# Side-chain substitutions in a nanobody directed at baculoviral IAP repeat-containing protein 3

The starting design is a 122-residue nanobody modelled against a segment of human baculoviral IAP repeat-containing protein 3. All structures and effects are computed rather than measured, with each outcome drawn from a comparison of predicted interfaces.

Starting nanobody: QVQLVETGGGLVQAGGSLRLSCAASGNSVSFLLMGWYRQAPGKQRELVAAIISSGIPFYADSVQGRFTISRDNAKNAVYLQMNSLTPEDTAVYFCNAFGLNPRDPDRVIFYWGQGTQVTVSS

Target: MGSSHHHHHHSSGLVPRGSHMLSCELYRMSTYSTFPAGVPVSERSLARAGFYYTGVNDKVKCFCCGLMLDNWKRGDSPTEKHKKLYPSCRFVQSLNSV

Computed backbone of the complex, before any changes:
């Protein structure tokens, strides 16, 4: 989709952008303020798996690969589901590193 | 219970400056993130700036270079210095923070202030 053009890699490059800001887990957690109550997966686990909240129902999106998931069920592991459905995601591959 | 209280809003001429302050009342709570959102009439609430506990700030593109966010972890306070204001900055500004739910640390609790009006006249 749209290209990302970062300003710089040093501290002055911390300009808020969709994908840049969302590479930080805490900022992904911040997108969940209106997340529906009762969804049986936690906001922390979703953010840890690379997902930010889209604002619609329980739909989340990976900041890196764009995978969108919804209809979360009790027992789902966001990290395992991400790895299974889109194993080539660069973020998913970083989670596999030791 | 934790309450966020904003101060510093008001009316200012274009090109002017305002400093917003927000402090948490009650017990010391360690917030993972504090920040400012704004909502203009008929618009959705949007992130303006945020700062995580380590001190790394993030800004919306529309305010980069004009606004500076800072926090005081000892006071559980966050500040927004707003310079070079334009009428497009007119909005209600909301302080926001979140931390882990102490009864379920996999969940988060979000805290919102009541909002402070910033009006920038041309």
């Amino acid at each position: 989709m749209g290209s990302s053009h970062h300003h710089h890699h040093h501290s002055s490059g911390l300009v808020p952008r969709g994908s840049h800001m969302l590479s930080c887990e805490l900022y992904r957690m911040s997108t969940y303020s209106t997340f529906p109550a009762g969804v049986p997966v936690s906001e922390r686990s979703l953010a840890r798996a690379g997902f930010y909240y889209t604002g619609v129902n329980d739909k989340v999106k990976c900041f890196c690969c764009g995978l969108m998931l919804d209809n979360w069920k009790r027992g789902d592991s966001p990290t395992e589901k991400h790895k299974k459905l889109y194993p080539s995601c660069r973020f998913v591959q970083s989670l596999n590193s030791v | 219970q934790v309450q966020l209280v904003e101060t510093g809003g008001g009316l200012v001429q274009a090109g002017g400056s305002l400093r917003l302050s927000c402090a948490a009342s009650g017990n010391s709570v360690s917030f993972l993130l504090m920040g400012w959102y704004r909502q203009a009439p008929g618009k959705q609430r949007e992130l303006v700036a945020a700062i995580i506990s380590s001190g790394i700030p993030f800004y919306a593109d529309s305010v980069q270079g004009r606004f500076t966010i800072s926090r005081d972890n000892a006071k559980n306070a966050v500040y927004l210095q707003m310079n070079s204001l334009t009428p497009e900055d007119t909005a209600v500004y909301f302080c926001n923070a979140f931390g882990l739910n102490p009864r379920d640390p996999d969940r988060v609790i979000f805290y919102w202030g009541q909002g402070t009006q910033v009006t920038v006249s041309s």

Numbering runs sequentially along each chain and follows no antibody scheme. The nanobody lays hydrophobic side chains from all three CDRs and its framework against the target between Met21 and Ser33, a partly helical stretch. CDR3 also reaches target Val39 to Arg44, adding hydrogen bonds and a salt bridge. Each mutant is built on, and compared with, the best design so far, called the baseline.

1. L33Q replaces a CDR1 leucine that rests on target Ser30. The substitution is predicted to weaken binding greatly. No reliable pose emerges, perhaps because a polar amide is poorly tolerated in this hydrophobic patch.

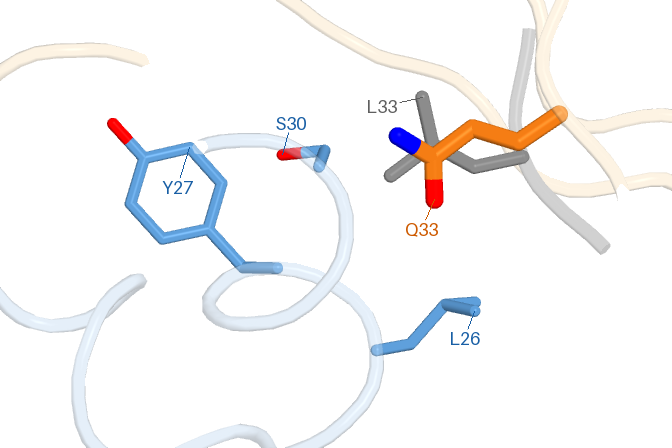
L33Q near target Leu26, Tyr27 and Ser30, with the old side chain gray, the new one orange and target residues blue. Dashes in these pictures mark polar contacts in a single prediction; the discussion ignores those that don't recur across predictions.

2. A50I+V108F enlarges CDR2 Ala50, which has no consistent target contact, and CDR3 Val108, which lies against target Glu43. By the model, this mutant is far less likely to bind. Its placement is uncertain, and added bulk at either site could be responsible.

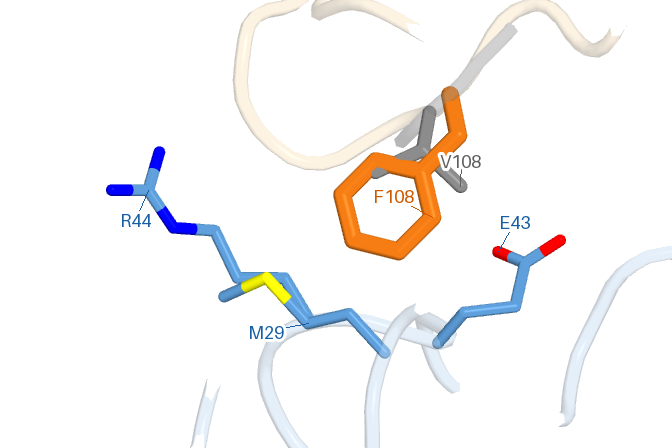
V108F beside target Met29, Glu43 and Arg44.

3. L32I exchanges the CDR1 leucine touching target Leu26 for its isomer. This is predicted to impair binding severely. The complex is no longer well defined, and since hydrophobicity hardly changes, side-chain shape probably matters here.

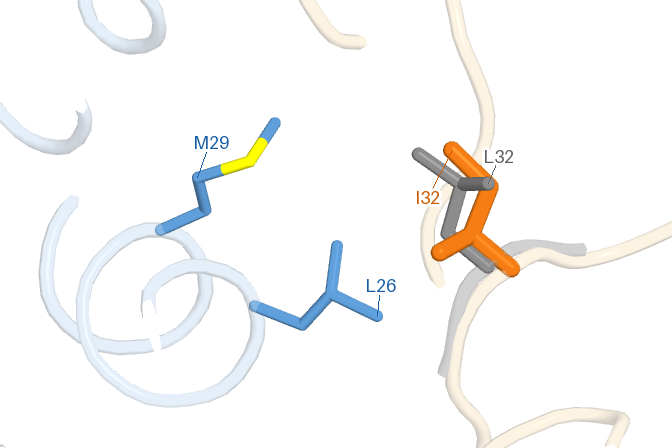
L32I beside target Leu26 and Met29.

4. F58L+L100M alters CDR2 Phe58, which covers target Met21, Cys24 and Tyr27, and CDR3 Leu100, which leans on target Arg44. The pair is predicted to weaken binding. Leu58 keeps Met21 and Tyr27 but loses Cys24, while Met100 only grazes Arg44. Either loss of packing may account for the decline.

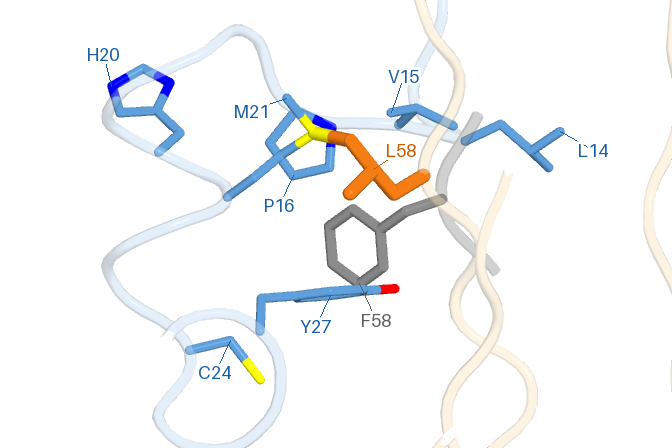
F58L among target residues including Met21, Cys24 and Tyr27.

5. F110E puts glutamate in place of the CDR3 ring lying across target Ser30, Tyr32 and Ser33. The model makes binding much less likely. It finds no dependable pose, plausibly because a carboxylate lacks the ring's broad surface and is costly to bury.

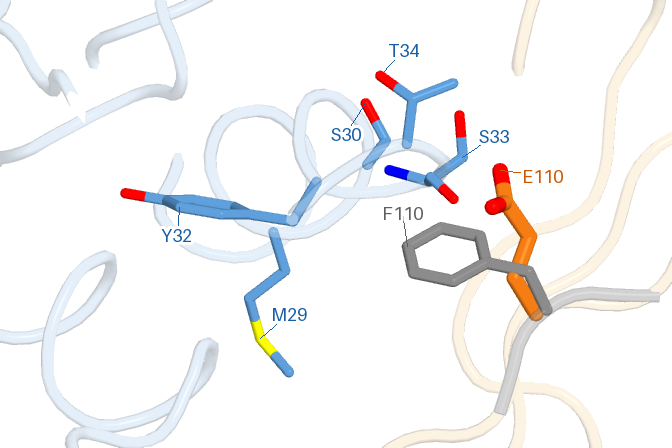
F110E laid onto the baseline pose, near target Ser30, Tyr32 and Ser33.

6. R107H changes a CDR3 arginine that hydrogen-bonds to the backbone of target Val39 and Val41, touches Ser42 and forms a salt bridge with Glu43. Predicted binding weakens sharply. The mutant cannot be placed with confidence; histidine, shorter and mostly neutral, probably cannot sustain that network.

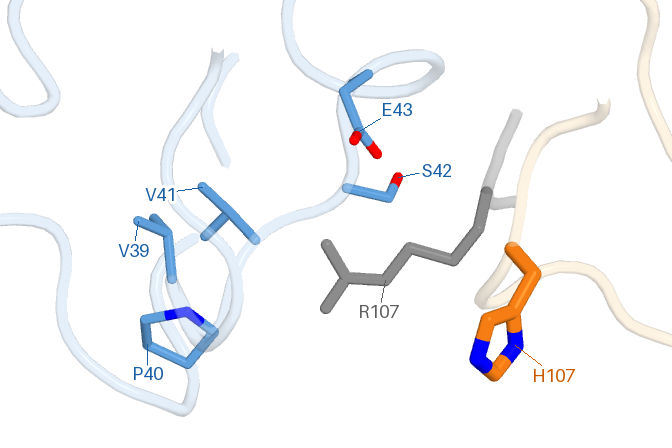
R107H laid onto the baseline pose, beside target Val39 to Glu43.

7. A50L+F98W enlarges both the nanobody's noncontacting Ala50 and CDR3 Phe98, which sits on target Leu26, Met29 and Ser30. Together they are predicted to impair binding greatly. No clear pose results. Crowding is a possible cause, but it cannot be assigned to either site.

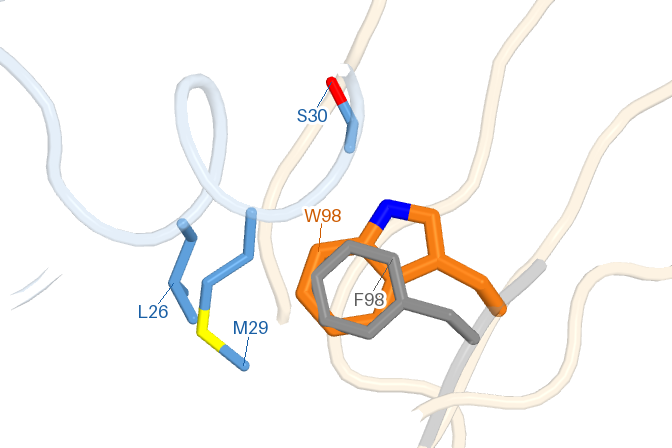
F98W beside target Leu26, Met29 and Ser30.

8. P57Y+R107Y places tyrosines at CDR2 Pro57, which has no stable target partner, and at Arg107, which engages target Val39 and Val41 to Glu43. The mutant is far less likely to bind, by the model. Its pose is unresolved. Losing the arginine may suffice, as in mutant 6, although Tyr57 could contribute.

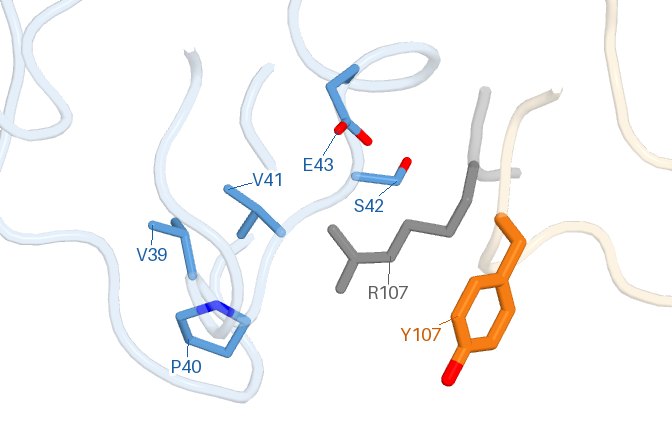
R107Y laid onto the baseline pose, beside target Val39 to Glu43.

9. L32S+L100R replaces the nanobody leucines that meet target Leu26 and Arg44, respectively. The combination is predicted to impair binding. The new contacts cannot be read reliably. Serine offers less nonpolar surface and arginine may repel Arg44, but the two effects are not separated.

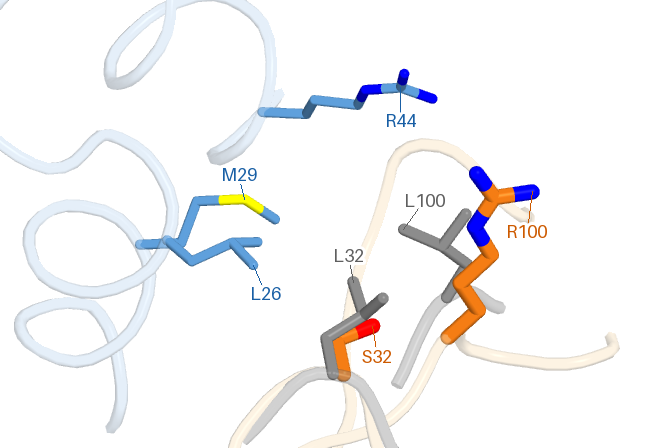
L32S+L100R with target Leu26, Met29 and Arg44.

10. I52T+D106E changes CDR2 Ile52, which touches target Leu26, and CDR3 Asp106, whose backbone hydrogen-bonds to target Ser42. This mutant is predicted to strengthen binding and replaces the starting design as the baseline. Thr52 still meets Leu26. Glu106 keeps the backbone bond and adds another hydrogen bond to Ser42 and a salt bridge with target Arg48. Glutamate's longer reach is a plausible explanation, though neither substitution is tested alone.

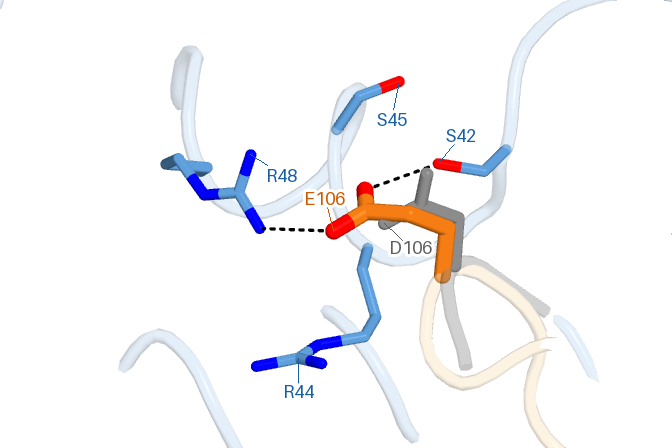
D106E near target Ser42, Arg44, Ser45 and Arg48, with the previous nanobody laid onto the new pose.

11. P57T replaces the CDR2 proline that makes no lasting target contact. The substitution is predicted to improve binding and is carried forward. Thr57 has no regular partner either, but neighboring Phe58 regains the contact with target Tyr27 that it had at the start. The benefit may be indirect, with the loop settling differently once proline's constraint is lifted.

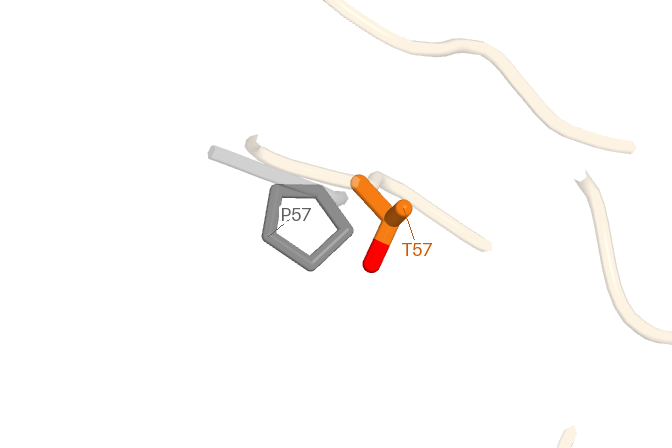
P57T, with no target residue close enough to be drawn.

12. G99T adds a side chain at a CDR3 glycine with no consistent target contact. By the model, the mutant is less likely to bind, and the baseline stands. Thr99 gains no partner, while nanobody Asp61 loses a contact with target Arg17. A small shift in seating is possible, but the local contacts give no explanation.

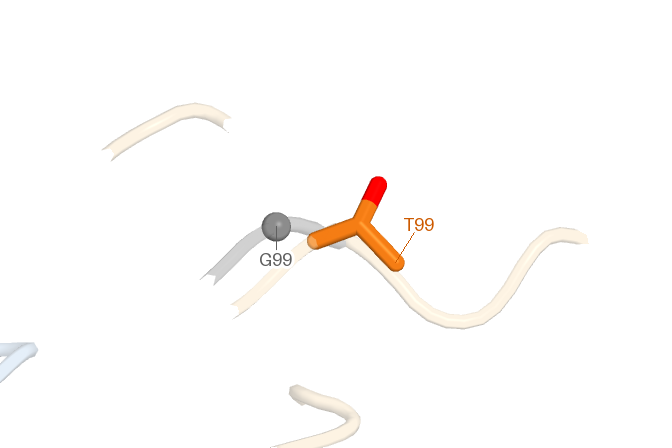
G99T, with no target residue within drawing distance.

13. V108L lengthens the CDR3 valine resting on target Glu43. It is predicted to strengthen binding and joins the baseline. Leu108 retains Glu43 and also reaches target Met29 and Arg44, suggesting that it fills space between the two contacted stretches. Nanobody Asp61 again loses target Arg17, so that contact appears dispensable.

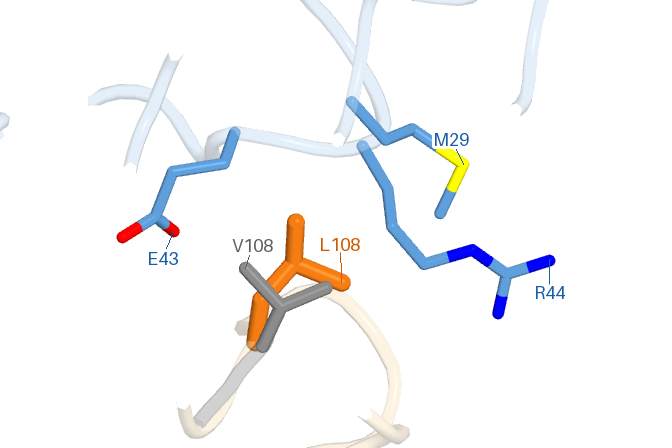
V108L beside target Met29, Glu43 and Arg44.

14. R107E reverses the charge of the nanobody arginine paired with target Glu43 and the backbone of Val39 and Val41. This is predicted to weaken binding drastically. No trustworthy pose remains. A carboxylate cannot donate arginine's hydrogen bonds and would probably repel Glu43.

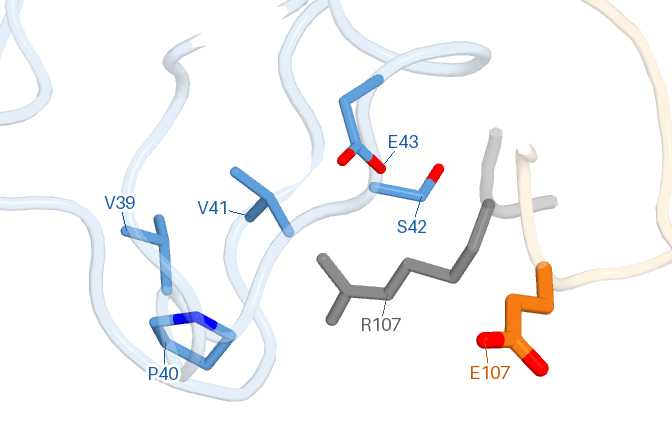
R107E laid onto the baseline pose, beside target Val39 to Glu43.

15. D104N neutralizes a CDR3 aspartate that has no stable target partner. Predicted binding is essentially unchanged, and the baseline keeps Asp104. Asn104 likewise forms no lasting contact, so this charge seems to matter little.

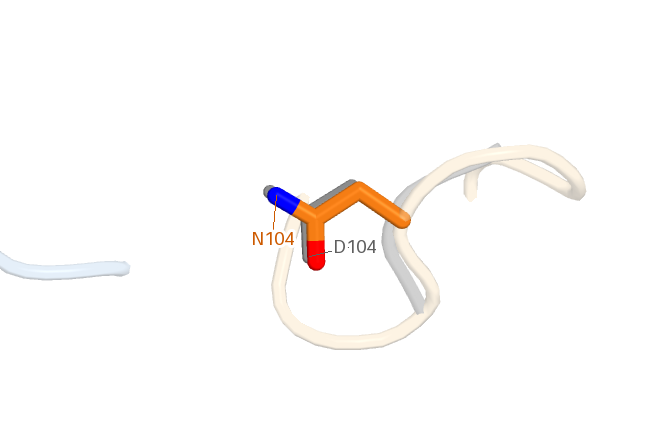
D104N, with no target residue near enough to show.

16. L32M+E106D replaces the CDR1 leucine on target Leu26 and shortens Glu106, which in the baseline bonds to target Ser42, the Arg44 backbone and Arg48. The model finds this mutant much less likely to bind. Its placement is unreliable. Aspartate may fall short of Arg48, yet the starting design held a pose with it, so Met32 may well contribute.

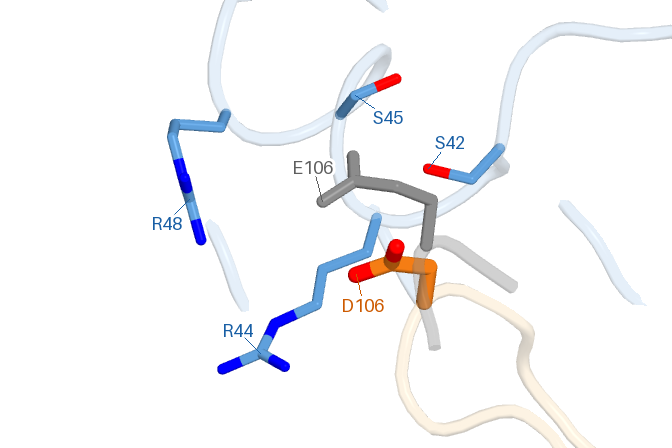
E106D near target Ser42, Arg44, Ser45 and Arg48.

17. G99T again replaces the noncontacting CDR3 glycine, now in a baseline carrying Leu108. Predicted binding stays about the same, and Gly99 is retained. Thr99 still has no consistent partner. The contrast with mutant 12 suggests that its cost depends on the surrounding sequence.

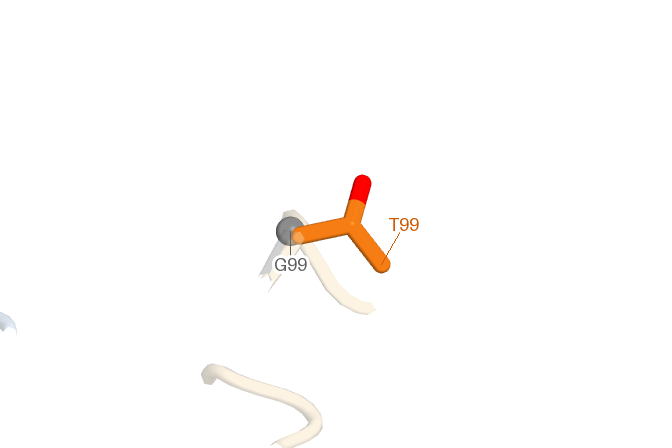
G99T in the Leu108 background, with no target residue close enough to be drawn.

The best design is mutant 13, which carries I52T+P57T+D106E+V108L. Its interface is modelled with confidence, and it is predicted to bind far better than the starting design.

Final nanobody: QVQLVETGGGLVQAGGSLRLSCAASGNSVSFLLMGWYRQAPGKQRELVAAITSSGITFYADSVQGRFTISRDNAKNAVYLQMNSLTPEDTAVYFCNAFGLNPRDPERLIFYWGQGTQVTVSS

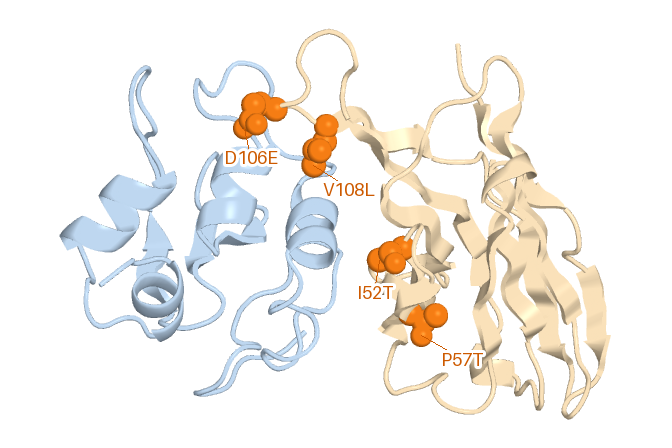
The final complex, with the target pale blue, the nanobody pale orange and side chains that differ from the start as orange spheres.

Along target Val39 to Arg48, the predictions favor a CDR3 with complementary charges and sufficient reach. Nanobody Arg107 serves Glu43 and the nearby backbone, Glu106 extends to Ser42 and Arg48, and Leu108 spans Met29, Glu43 and Arg44. Nanobody Leu100 and the Pro105 backbone also engage Arg44.

Along target Met21 to Ser33, they favor closely fitted hydrophobic side chains: leucine at nanobody position 32 and phenylalanine at 58, 98 and 110. Leucine is also preferred to glutamine at 33, although it is not among the final contacts. Threonine is accommodated at 52 and preferred to proline at 57. The predictions argue against replacing Arg107, putting an acid at 110 or reshaping Leu32. Added bulk at 50 or 98 and an aromatic ring at 108 also appear unfavorable, though that evidence comes only from paired substitutions.